Substitutions in a minibinder against a phage connector protein

The target is the phage gp6-like head-tail connector protein, from bacteria.

Target sequence: MPALTLAEIKTFLRVDSDAEDALLTAQMTAAQSFIGGKISKTRHVTKDESGEPTYEDIASDELYKHAVKLLVAHWYENRAVETVGNKTLNKISFTVEAIITHIETCGDYV

Starting sequence of the 65-residue minibinder: QLYGRGLSITEFIELSLMEYLEEKGKTAGQISRKEMLKVLTEATEYYYANGREAYIEYRKELANQ

All structures and outcomes described here are computed, not measured by experiment.

The first mutant carries R33->E in binder helix 2. R33 forms a salt bridge with target D61, hydrogen-bonds to target H44, H102 and Y109, and lies against L63. Computed against the starting design, the substitution is strongly negative for binding. No reliable pose emerges, plausibly because a carboxylate near D61 turns attraction into repulsion.

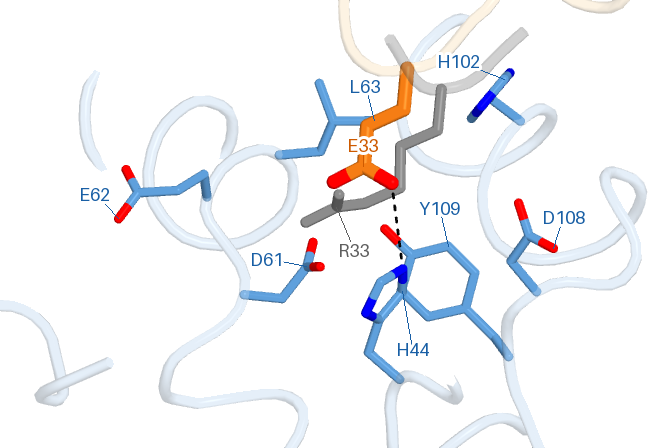
R33->E near target H44, D61 and Y109, with the old side chain gray, the new one orange and target residues blue. The close-ups each come from a single predicted structure, whose polar contacts are dashed; the text follows the consensus of the predictions, so the two can differ.

The next mutant combines R33->M, at the same arginine, with M36->Y, replacing a helix 2 methionine that touches target L63 and H102. Its predicted effect, relative to the starting design, is to reduce binding greatly. The complex cannot be modelled with confidence, and the loss of charge cannot be separated from the added tyrosine.

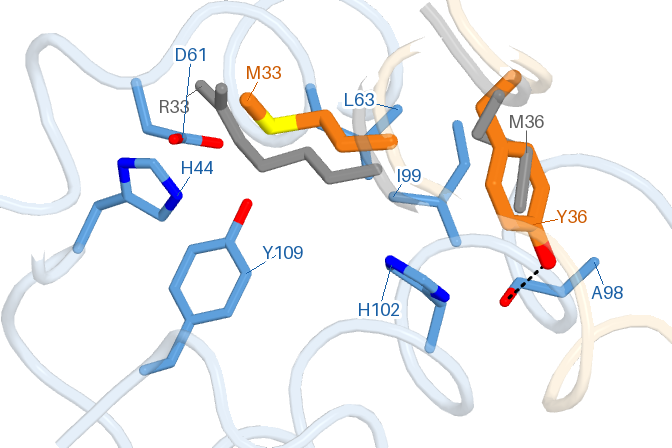
R33->M and M36->Y among target D61, L63, I99 and H102.

L17->A and L37->A shorten two binder leucines: L17 in helix 1 meets target F94 and T95, and L37 in helix 2 meets target E62 and L63. The pair severely compromises predicted affinity. The binder's placement becomes uncertain, perhaps because both helices lose hydrophobic surface at once.

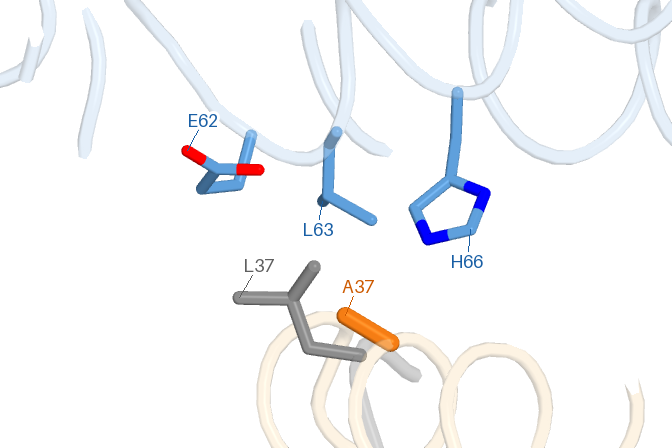
L37->A, laid onto the earlier design's pose, beside target E62, L63 and H66.

R33->L places a hydrocarbon side chain where the arginine engages target H44, D61 and Y109. Under this substitution, the interface is expected to become much weaker, so the starting design is kept. L33 retains only the contact with target L63, suggesting that packing cannot replace the arginine's polar interactions.

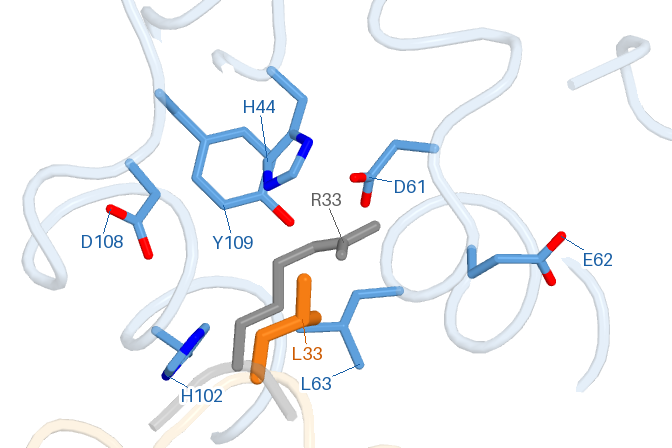
R33->L with target H44, D61, L63 and Y109.

In binder helix 1, I9->L and M18->R alter residues that rest on target F12 and F94, respectively. Evaluated together, they help predicted binding, and this mutant becomes the best design so far. Both contacts persist, and binder L9 and T10 gain backbone hydrogen bonds to target E77. Binder M36 also reaches target I99, while R33 stops packing against target Y109. The start of helix 1 may be better seated, although neither substitution can be credited alone.

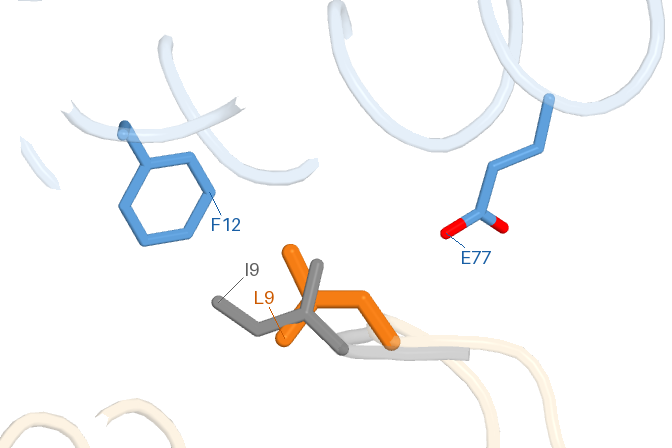
I9->L beside target F12 and E77.

On this new background, binder Y48 in helix 2 hydrogen-bonds to the backbone of target F12 and L13 and leans on R14. Grafting Y48->W onto the best design so far leaves its modelled grip about the same, and the tyrosine stays. W48 keeps the bond to F12 and touches L13 and R14, so the indole probably serves as a comparable aromatic donor.

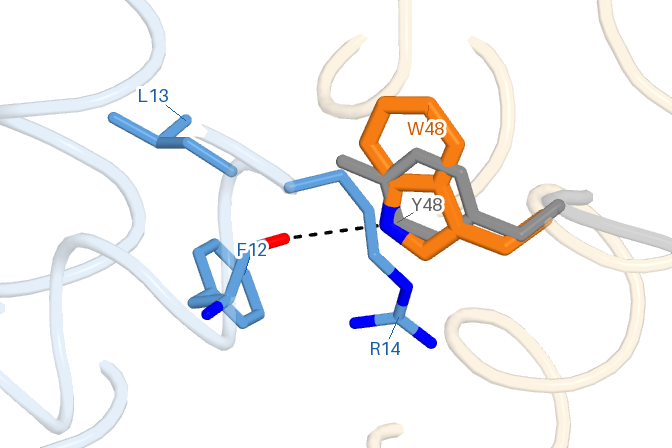
Y48->W alongside target F12, L13 and R14.

T10->K is next paired with R33->N. Binder T10, in helix 1, touches target A73 and H74 and hydrogen-bonds to E77, while R33 pairs with target D61. Compared with the best design so far, the computed result is strongly negative for binding. K10 bonds to target H74, and N33 to target H44, H102 and Y109, but the salt bridge and the bonds from binder positions 8 to 10 to E77 disappear. The new hydrogen bonds apparently do not compensate.

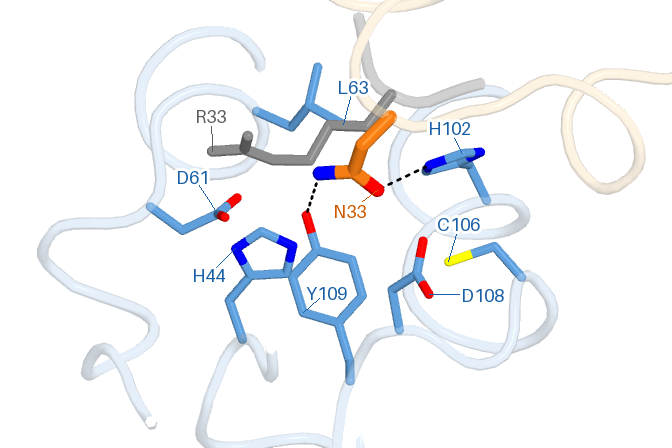
R33->N amid target H44, D61, H102 and Y109.

T10->L alone exchanges the threonine bonded to target E77 for a larger, nonpolar residue. What this does to predicted binding is reduce it. L10 touches target L70, A73 and H74, yet binder positions 8 to 10 again release E77, and binder I13 leaves L70. Since the lysine mutant shows the same losses, a small hydroxyl-bearing side chain seems to organize this region.

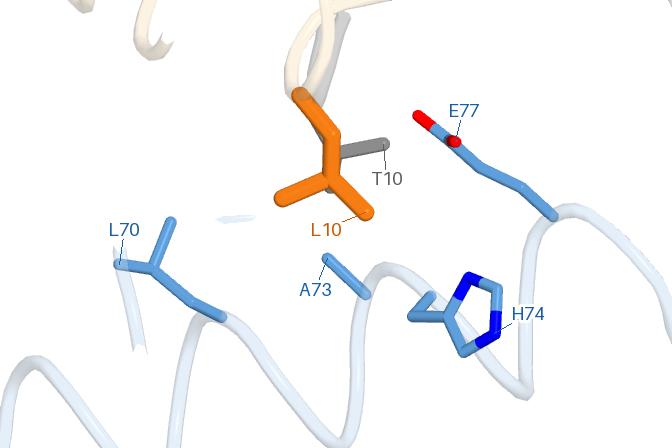
T10->L facing target L70, A73, H74 and E77.

Y48->F removes the hydroxyl from the binder tyrosine that bonds to the backbone of target F12 and L13. The substitution compromises predicted affinity. The ring still meets target R14, but the hydrogen bonds are gone. Together with the tolerated tryptophan, this suggests that the position needs a hydrogen-bond donor.

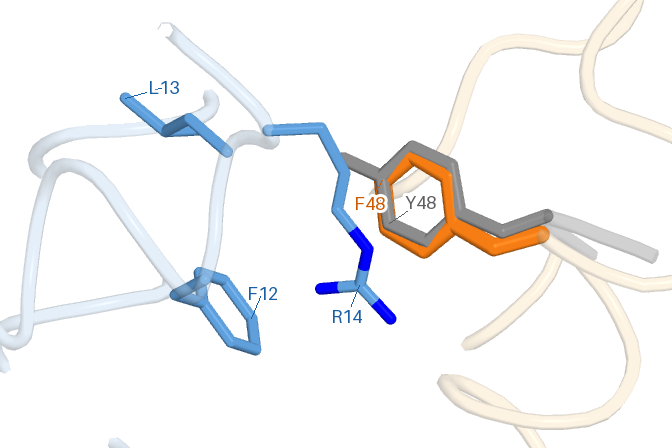
Y48->F next to target F12, L13 and R14.

L17->A, now on its own, trims the binder leucine lying against target F94 and T95. The modelled interface becomes far weaker. Alanine scarcely reaches either residue, which implies that hydrophobic bulk matters here. This loss could account for the earlier double alanine result, leaving the role of binder L37 unresolved.

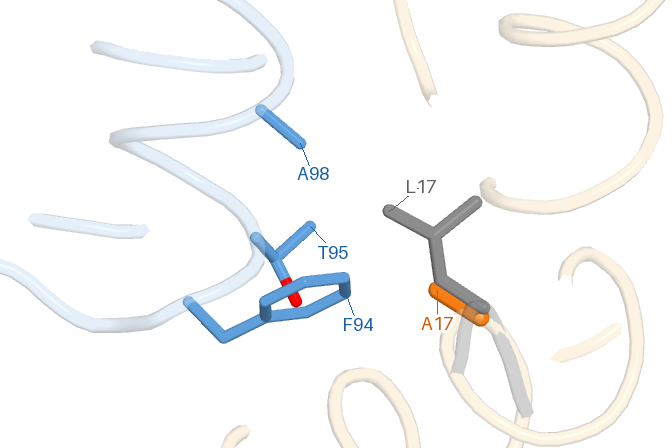
L17->A opposite target F94, T95 and A98.

Another mutant joins E14->V and R59->Q. Binder E14, in helix 1, lies against target F94, whereas R59, in helix 3, only grazes target E77. On evaluation, the pair hurts predicted binding. V14 keeps F94 and adds target I92, and Q59 makes no lasting contact. These small changes do not clearly explain the decline.

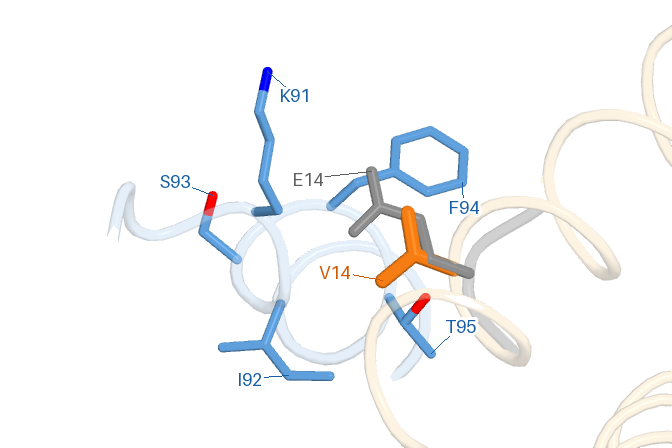
E14->V close to target I92 and F94.

M36->F puts an aromatic ring where the binder methionine contacts target L63, I99 and H102. Adding it to the best design so far improves the predicted grip, and it is carried forward. F36 keeps these neighbours and adds target A98, while binder R33 gains a salt bridge with target E56 and loses its hydrogen bond to Y109. The broader, more rigid side chain probably fills this largely hydrophobic patch more completely.

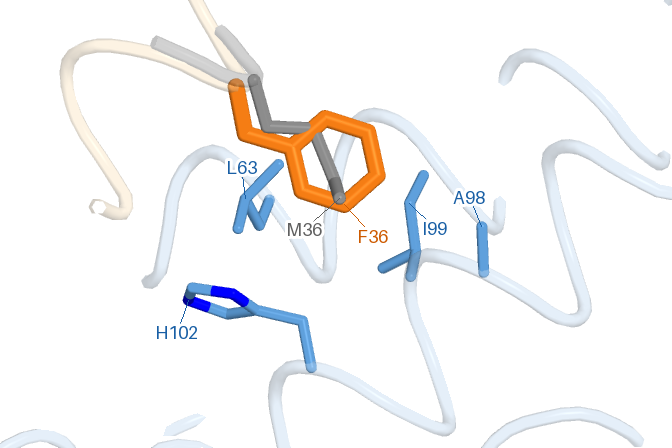
M36->F among target L63, A98, I99 and H102.

I13->V shortens a residue of binder helix 1 that touches target L70. Computed against the best design so far, now containing F36, it is flat for binding and is not retained. V13 only brushes target L70 and T95, while binder T10 gains contact with target H74, possibly offsetting the loss.

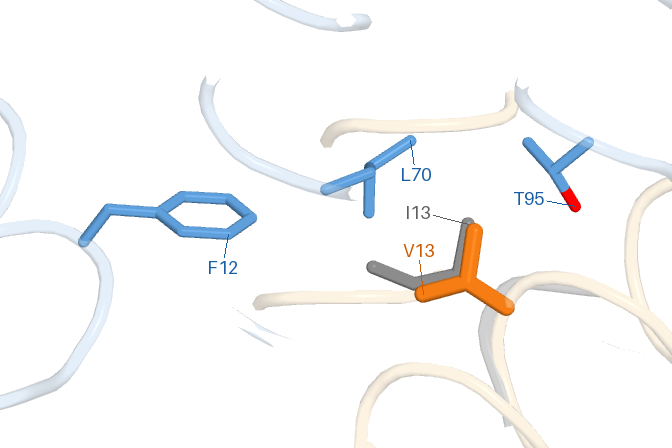
I13->V near target F12, L70 and T95.

E22->K and I56->K introduce lysines into binder helices 1 and 3, at positions without persistent target contact. They do essentially nothing to predicted binding and are not kept. Neither lysine engages the target steadily, which likely explains the result.

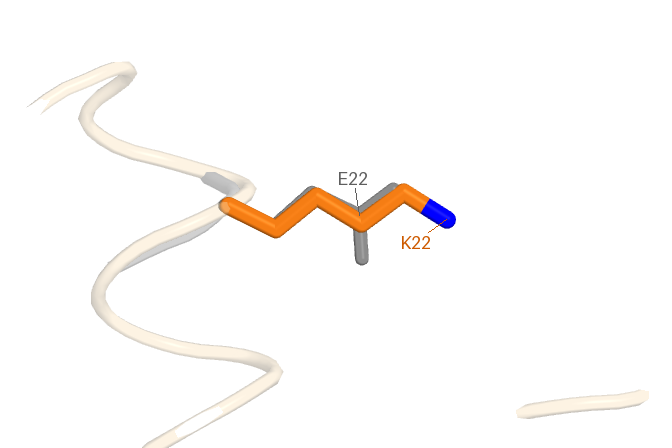
E22->K, with no target residue close enough to be drawn.

L40->Q introduces an amide into binder helix 2, where the leucine rests on target H66. The substitution sharply lowers expected affinity. Q40 still touches H66 and even hydrogen-bonds to it, but binder F36 loses contact with target H102. The new bond probably fails to repay the cost of burying a polar group in mostly nonpolar surroundings.

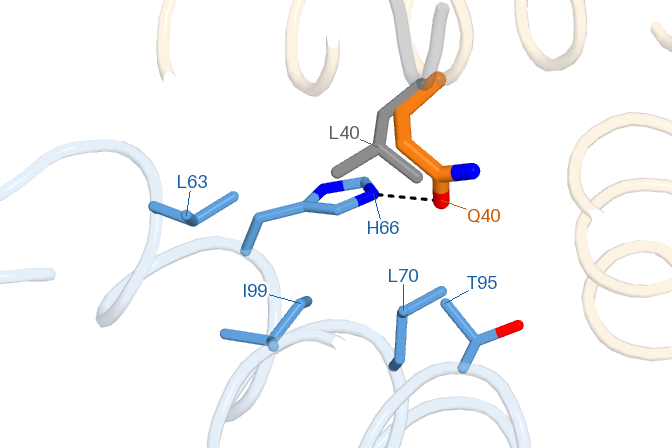
L40->Q with target L63, H66, L70 and I99.

L7->P, in a binder loop with no stable target contact, is combined with I13->V at the residue touching target L70. Under these substitutions, the modelled interface becomes neither appreciably stronger nor weaker, and neither is adopted. P7 remains unengaged, V13 touches L70, and binder T10 again picks up target H74, so both changes appear to be easily accommodated.

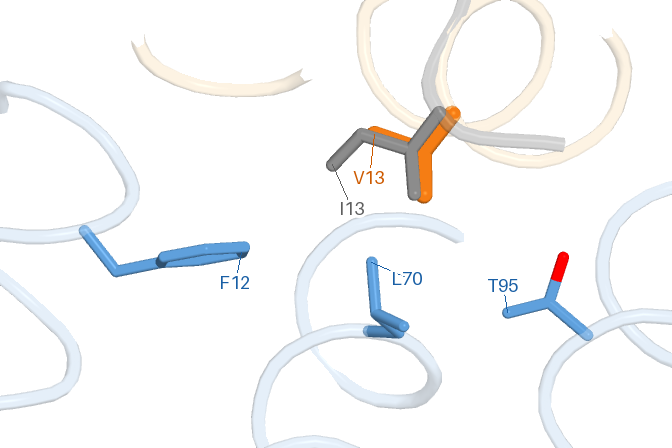
I13->V in the mutant that also carries L7->P, with target F12, L70 and T95.

The best design overall carries I9->L, M18->R and M36->F. It has a confidently modelled interface and is predicted to bind far better than the starting design.

Final sequence: QLYGRGLSLTEFIELSLREYLEEKGKTAGQISRKEFLKVLTEATEYYYANGREAYIEYRKELANQ

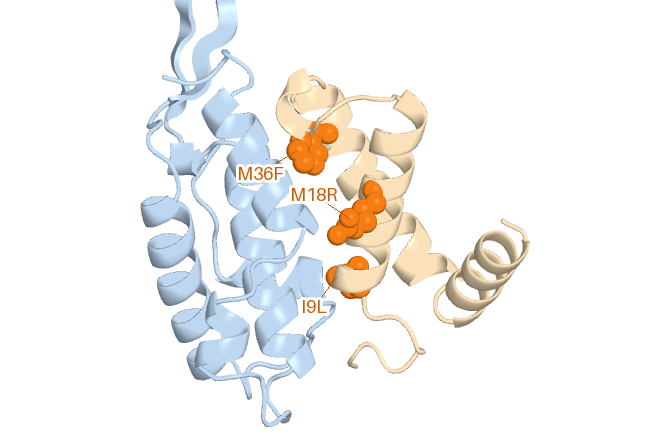
The whole final complex, with the target pale blue, the binder pale orange and side chains that differ from the start as orange spheres.

The predictions favor a binder with a hydrophobic centre: leucine at 17 against target F94 and T95, leucine at 40 against target H66, and phenylalanine at 36 across target L63, A98, I99 and H102. Around it they favor three polar anchors: arginine at 33 for target D61 and E56, threonine at 10 helping binder S8 and L9 hold target E77, and an aromatic donor, tyrosine or tryptophan, at 48 for the backbone of target F12. Binder L9 and R18 are supported only as a pair, while positions 7, 13, 22 and 56 tolerate the substitutions tried. The changes to avoid are removing the positive charge at 33, truncating 17, making 40 polar, enlarging 10 and deleting the donor at 48, even where the replacement offers new contacts of its own.